The target is a Ryanodine receptor Ryr domain-containing protein from Caudoviricetes sp., or possibly one domain of it. Its site was largely helical, with a hydrophobic centre bordered by charged side chains.

Target sequence: MAEIGGPVVNLSDDEIRLELLKLAHISLHEEYNFNREQQTWIWDAKVRNCLSNNTPVPEHPGYVSHPTDKDTVKRAKLFSEFIFGGK

Starting binder, a nanobody: QVQLQESGGGLVQAGGSLRLSCVASGRTLSGLLIVWFRQAPGKERKFVAAILGSNTLYAESVKGRFTISRDNAKNTVHLQMNSLKPEDTAVYYCHSLDPRTYEEYWGKGTQVTVSS

Structure prediction before any mutation:
């Protein structure tokens, strides 16, 4: 018997788990993009305020880090546990 | 305190349609993973559909018949169920997960009954 088609293989559930990995990737990058845009807006407003008040512009606090593959796997496991109860 | 409330269930003939709603109070649904599950009597809870942002995911048994959508202005998620079959009969639950905080919120469920 081919390994695919055995009684323990559920291709529908495996396809959903693959889609959860894609969803986790998208979720993390949308979160990153939102936070980056917000940080840019907040920083621009701070600089304009400092210039308007003749006060020194402080050191930039840095931006959020770009998501890693490890972050994606972690979030995909979280989604899988929520949907399938830890399978 | 966050509460999810499902509505829109009822009795419908096979081939008919229903539109379920999940309304949140105490929190915006924006940024949450929202999942519809269903549970028939004596059976395990089954995944039906999920939405996160504009991204959707469907169980194979409902793909092409059900559509999940979000209305952020009304803080509501919908499940449009078309071409209903008797095997769709179940209590439908709206559950949510915040992927940043790991907080989960549950609805109480709404009954869907599809007569042959």
């Amino acid at each position: 018997m081919a390994e695919i088609g055995g009684p323990v293989v559920n291709l529908s559930d495996d396809e959903i788990r693959l889609e959860l990995l894609k969803l986790a990737h998208i979720s993390l990058h949308e979160e990153y993009n939102f936070n980056r845009e917000q940080q840019t807006w907040i920083w621009d407003a701070k600089v304009r305020n400092c210039l308007s008040n003749n006060t020194p512009v402080p050191e930039h606090p840095g931006y959020v880090s770009h998501p890693t593959d490890k972050d994606t796997v972690k979030r995909a496991k979280l989604f899988s546990e929520f949907i399938f109860g830890g399978k | 305190q966050v509460q999810l409330q499902e509505s829109g269930g009822g009795l419908v003939q096979a081939g008919g349609s229903l539109r379920l709603s999940c309304v949140a109070s105490g929190r915006t649904l924006s940024g949450l993973l929202i999942v519809w599950f269903r549970q028939a009597p004596g059976k395990e809870r089954k995944f039906v559909a999920a939405i996160l942002g504009s991204n959707t995911l469907y169980a194979e048994s409902v793909k092409g018949r059900f559509t999940i959508s979000r209305d952020n202005a009304k803080n509501t998620v919908h499940l449009q169920m078309n071409s209903l079959k008797p095997e769709d009969t179940a209590v439908y639950y709206c559950h949510s997960l915040d992927p940043r905080t790991y907080e989960e919120y549950w609805g109480k469920g709404t009954q869907v009954t599809v007569s042959s």

Residues are numbered sequentially along each chain, not by an antibody scheme. At the outset, the binder's CDR1 and CDR3 met target F79 and F82, CDR2 lay against target E19 to S27, and the framework covered target I83. All structures came from modelling, and effects on binding were predicted by scoring them, not measured. Each design was made from the best one so far, called the reference, and compared with it.

## Design 1

L33→V/N55→I/S96→T altered all three binder loops. L33 had touched target F79 and F82, N55 had met L23 and I26, and S96 had grazed F82. Predicted affinity fell steeply. No reliable binding geometry emerged, so no single substitution could be blamed.

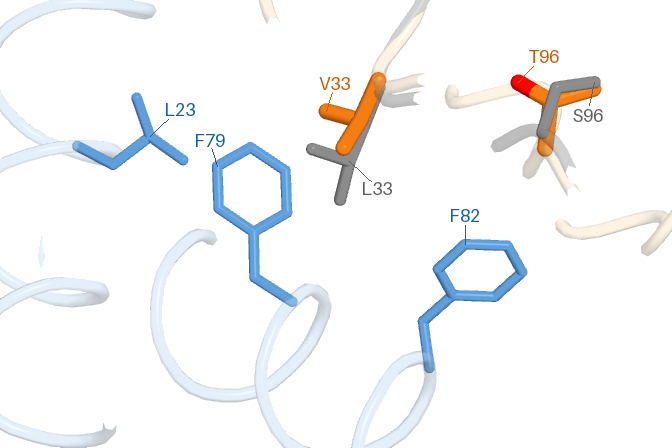
L33→V/S96→T overlaid on the reference pose near target L23, F79 and F82, with old side chains gray, new ones orange and target residues blue. Only one of the repeated predictions is pictured each time, with dashes for its possible hydrogen bonds; the text goes by what most predictions agree on, which may be fewer bonds.

## Design 2

R100→Y replaced a CDR3 arginine that rested against target E31. The result was inferior by the score. The tyrosine hydrogen-bonded to E31, but binder L97 lost target F79 and the P99 backbone lost its hydrogen bond to target R75. Together, these losses may have outweighed the new bond.

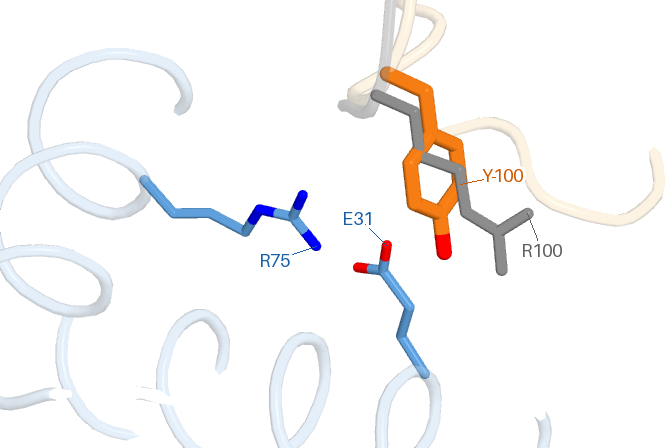
R100→Y beside target E31 and R75.

## Design 3

In V35→R/S96→T/R100→M, the old valine had contacted target F82, the serine had brushed it, and the arginine had met E31. This design was far inferior by the score and could not be placed with confidence. A charge against the aromatic patch was a plausible cause, though not tested alone.

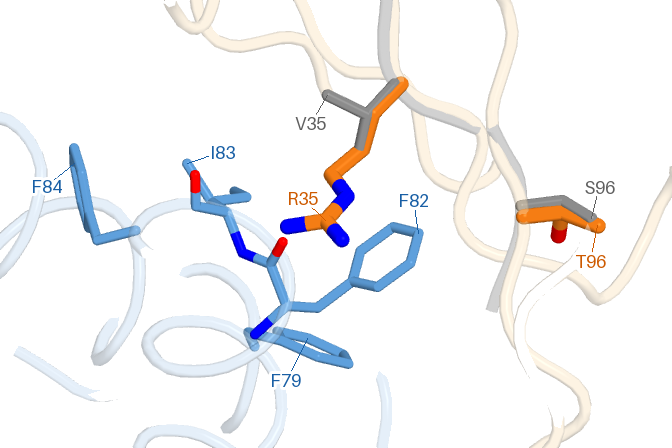
V35→R/S96→T overlaid on the reference pose near target F79, F82, I83 and F84.

## Design 4

S96→L enlarged the CDR3 serine that scarcely reached target F82. Predicted affinity was essentially unchanged, and the serine was kept. Leucine made equally marginal contact, suggesting that this position offered little extra packing.

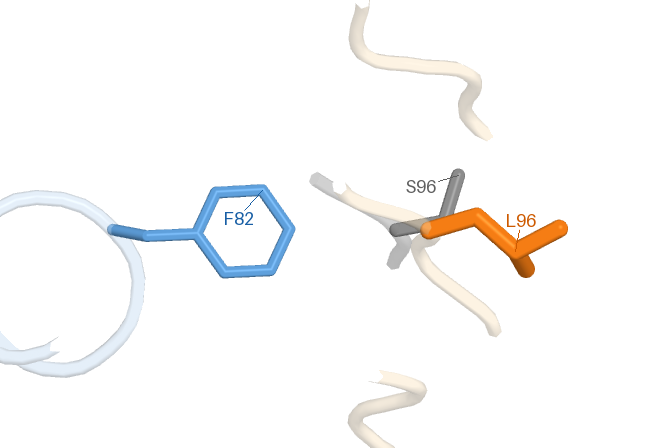
S96→L beside target F82.

## Design 5

L33→F put a ring in place of the CDR1 leucine lying on target F79 and F82. Predicted affinity rose, and this became the reference. Phenylalanine kept both partners and also reached target L23 and I83, probably filling the hydrophobic space between the helices more completely.

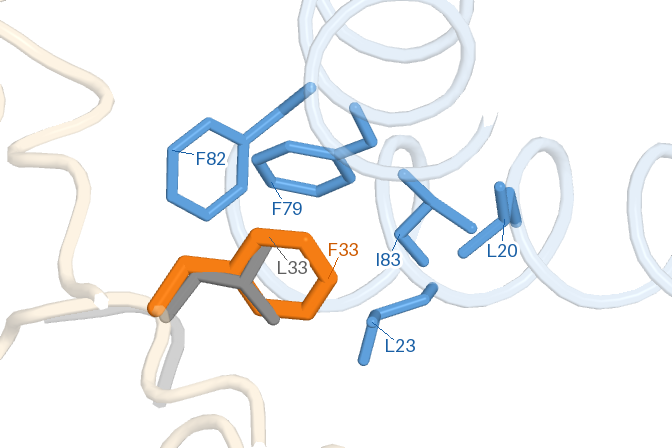
L33→F among target L20, L23, F79, F82 and I83.

## Design 6

L57→V/R100→Y changed a CDR2 leucine touching target E19 and L20, and the arginine beside E31. The pair was superior by the score and was carried forward.

Valine met target E19 and L23, while tyrosine hydrogen-bonded to both E31 and R75. Binder N55 gained a hydrogen bond to target E30, although P99 lost its backbone bond and binder E60 approached the like-charged target E15. Since R100→Y alone had been unfavourable, the gain may have come from valine or from the tyrosine's altered surroundings.

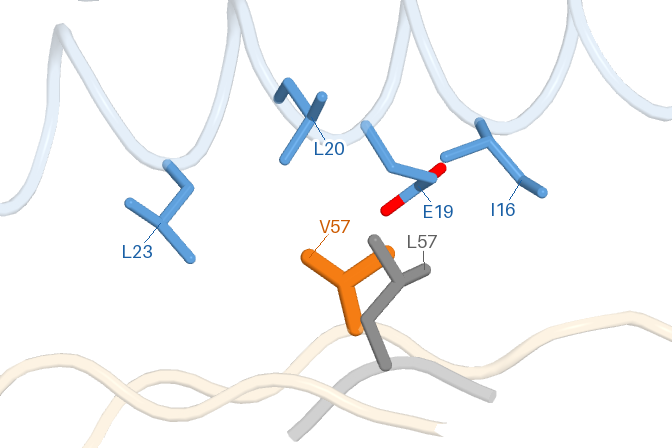
L57→V near target I16, E19, L20 and L23.

## Design 7

H95→L exchanged a CDR3 histidine that leaned on target F82. The design was about level by the score, and the reference stood. Leucine also contacted F82, and binder F33 reached target L20, but greater hydrophobicity here brought no evident benefit.

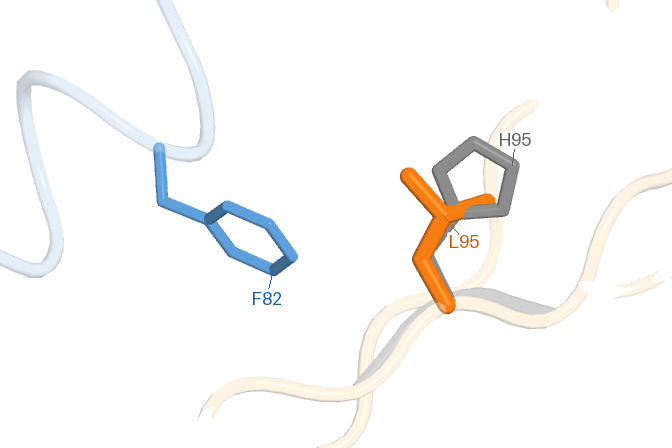
H95→L beside target F82.

## Design 8

S96→D/Y100→F/Y102→F added a charge near target F82 and removed both tyrosine hydroxyls. Y100 had hydrogen-bonded to target E31 and R75, while Y102 had bonded to K74 and touched L78. Predicted affinity fell sharply, with no dependable pose. Phenylalanine cannot make those bonds, and aspartate may have been poorly tolerated beside the hydrophobic patch.

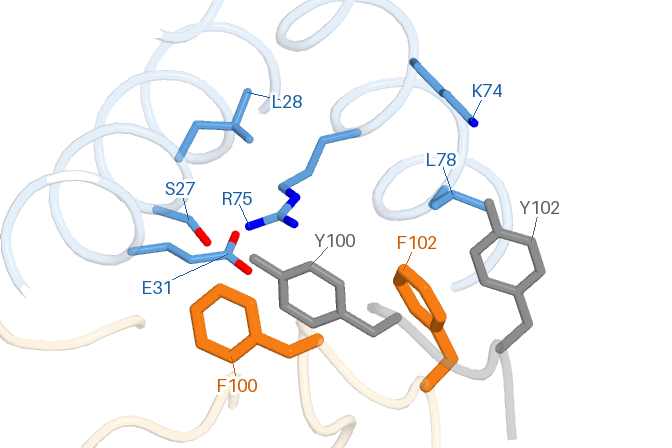
Y100→F/Y102→F near target E31, K74, R75 and L78.

## Design 9

V57→L/P99→D/Y102→L replaced the valine on target E19 and L23, the proline on R75 and F79, and the tyrosine on K74 and L78. By the score it was far inferior. Its placement was uncertain, but losing both proline's rigidity and tyrosine's hydrogen bond might have unsettled CDR3.

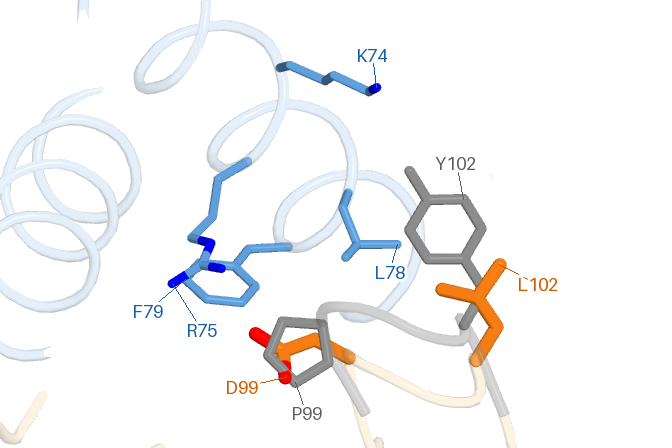
P99→D/Y102→L near target K74, R75, L78 and F79.

## Design 10

G31→R/V57→L/P99→N changed a CDR1 glycine with no lasting target contact, the valine on target E19 and L23, and the proline on R75 and F79. A large fall in predicted affinity followed.

Arginine found no steady partner, and leucine returned to target E19 and L20. Asparagine hydrogen-bonded to E31 and, through its backbone, to R75, but left F79. Binder Y100 lost its bonds to E31 and R75, and L97 lost target L78. The new polar contacts seemingly displaced existing ones at the expense of packing.

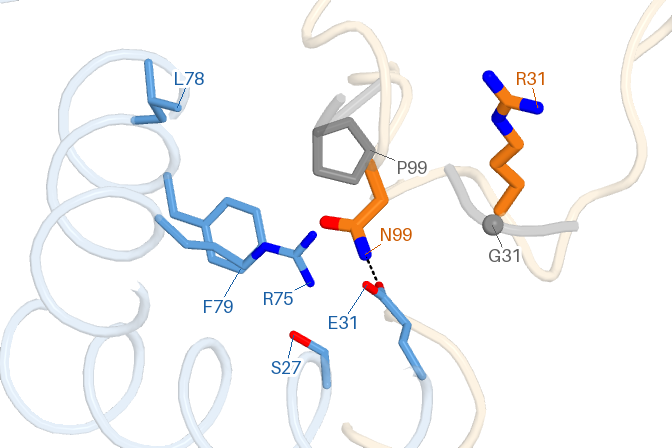
P99→N/G31→R with target E31, R75, L78 and F79.

## Design 11

F33→L/L97→F/Y102→H removed a ring from CDR1 and added one to CDR3. F33 had contacted target L23, F79, F82 and I83; L97 had covered L78, F79 and F82; Y102 had engaged K74 and L78. The combination proved far inferior by the score and gave no trustworthy pose. A ring at 97 apparently could not compensate for the other changes.

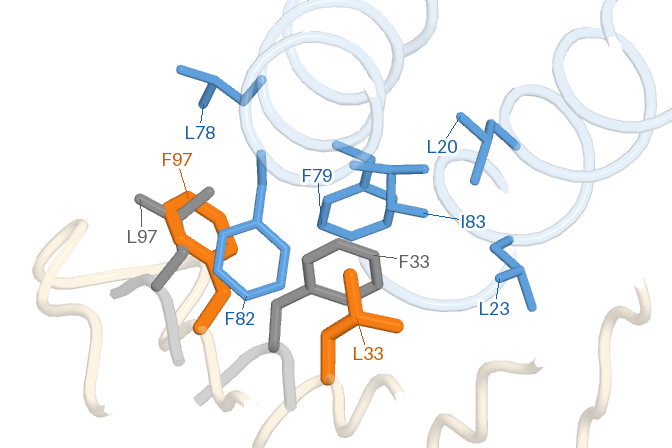
F33→L/L97→F among target L23, L78, F79, F82 and I83.

## Design 12

F33→L/V57→G/S96→L shrank the binder residues on the target's hydrophobic centre and on E19 and L23, and enlarged the serine skimming F82. Predicted affinity fell greatly, and the binding geometry was unresolved. Because S96→L alone had been neutral earlier, lost packing at 33 and 57 was the likelier explanation.

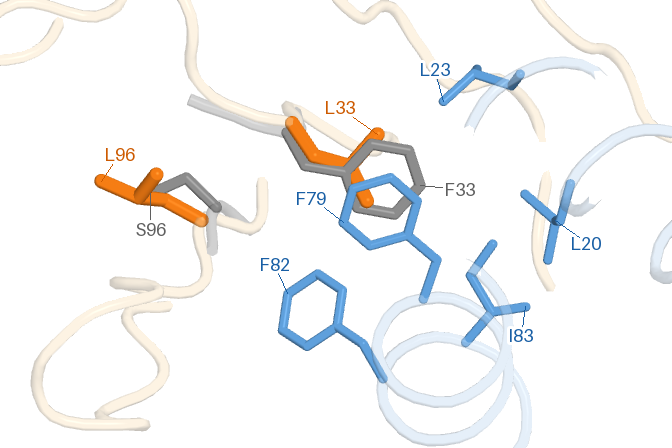
F33→L/S96→L overlaid on the reference pose near target L23, F79, F82 and I83.

## Design 13

I34→T/H95→A/E104→Q altered a CDR1 residue without stable target contact and two CDR3 residues touching target F82. Superior by the score, it became the reference.

Threonine stayed off the interface, alanine and glutamine still met F82, and binder F33 reached target L20. That contact had also appeared in design 7 without benefit, so the contacts did not explain the gain. Less bulk and charge around F82 may have helped.

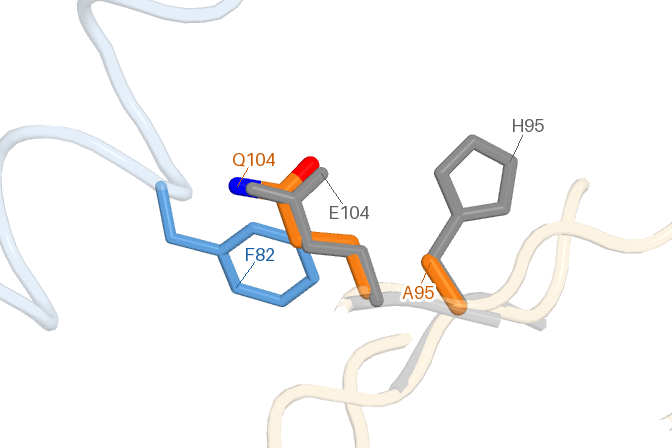
H95→A/E104→Q beside target F82.

## Design 14

A95→H/P99→D restored histidine where alanine met target F82 and replaced the proline on R75 and F79. Predicted affinity fell by a wide margin. Histidine touched F82, and aspartate kept F79 while forming a salt bridge with R75, but binder Y102 lost its bond to target K74. The charge pair probably failed to repay the loss of proline's shape, though histidine may have contributed.

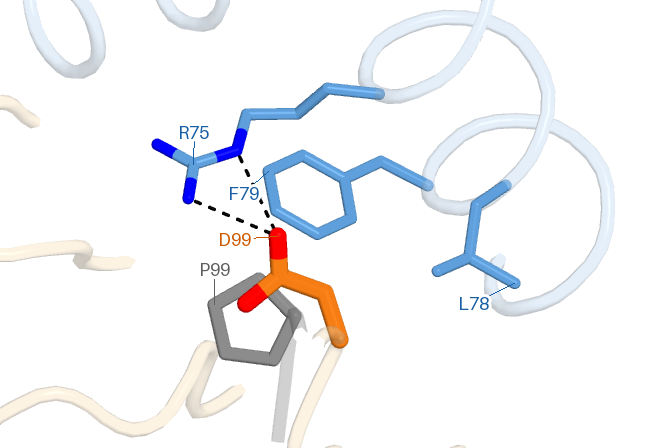
P99→D near target R75, L78 and F79.

## Design 15

F33→N/L97→D/Y100→F made two binder residues on target F79 and F82 polar, and removed the hydroxyl from the tyrosine bonded to E31 and R75. The outcome was far inferior by the score, with no convincing pose. Burying an amide and a carboxylate against hydrophobic side chains would probably have carried a heavy desolvation cost.

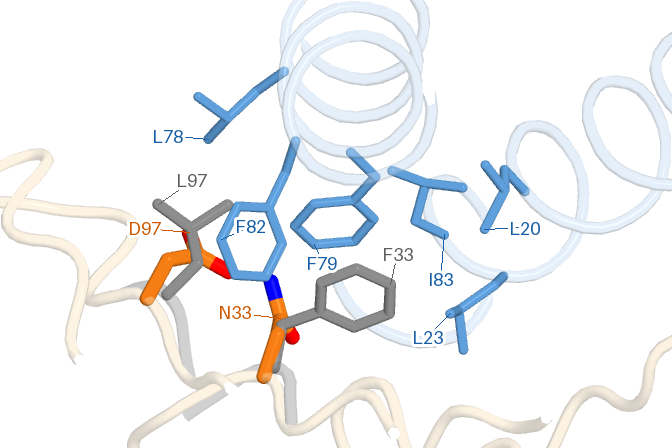
F33→N/L97→D overlaid on the reference pose near target L23, L78, F79 and F82.

## Design 16

F33→L/L52→P replaced the ring spanning target L20, L23, F79, F82 and I83, and the CDR2 leucine on L23, S27 and F79. Predicted affinity fell heavily, and the binder shifted. L33 reached neither L20 nor I83, proline touched only target E19, and binder N55 lost target L23 and E30. Proline may have distorted CDR2 while the smaller residue at 33 loosened the centre.

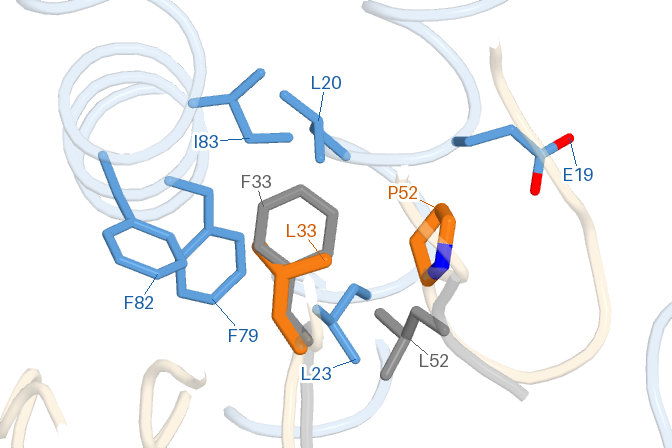
F33→L/L52→P near target E19, L23, F79 and F82, with the reference binder overlaid on the new pose.

## What the target wanted

Design 13 was the best overall, carrying L33→F/I34→T/L57→V/H95→A/R100→Y/E104→Q. It was far superior to the start by the score, and its interface was modelled with confidence.

Final sequence: QVQLQESGGGLVQAGGSLRLSCVASGRTLSGLFTVWFRQAPGKERKFVAAILGSNTVYAESVKGRFTISRDNAKNTVHLQMNSLKPEDTAVYYCASLDPYTYEQYWGKGTQVTVSS

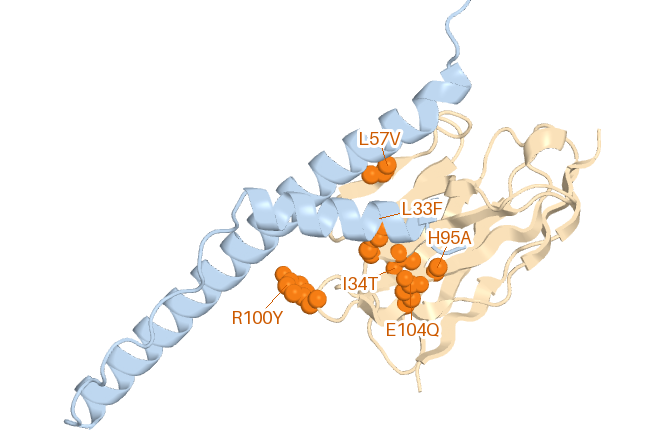
The final complex, with the target pale blue, the binder pale orange and side chains differing from the start as orange spheres.

The predictions favoured hydrophobic cover over target L23, L78, F79, F82 and I83. Phenylalanine at binder position 33 was the only substitution shown to help on its own. It was surrounded by binder V35, L52, V57, L97 and P99, with framework F37, F47 and W106 extending the cover. Small A95 and neutral Q104 suited target F82, although they were favoured only as a group with T34.

At the charged rim, the preferred model used polar partners: binder Y100 for target E31 and R75, Y102 for K74, N55 for E30, and E44 in a salt bridge with K87.

The predictions disfavoured combinations that put charge into the hydrophobic centre, shrank residue 33, replaced P99 or stripped the tyrosine hydroxyls, though none of these changes was tested alone. A new hydrogen bond or salt bridge did not by itself ensure higher predicted affinity, especially when neighbouring contacts were lost.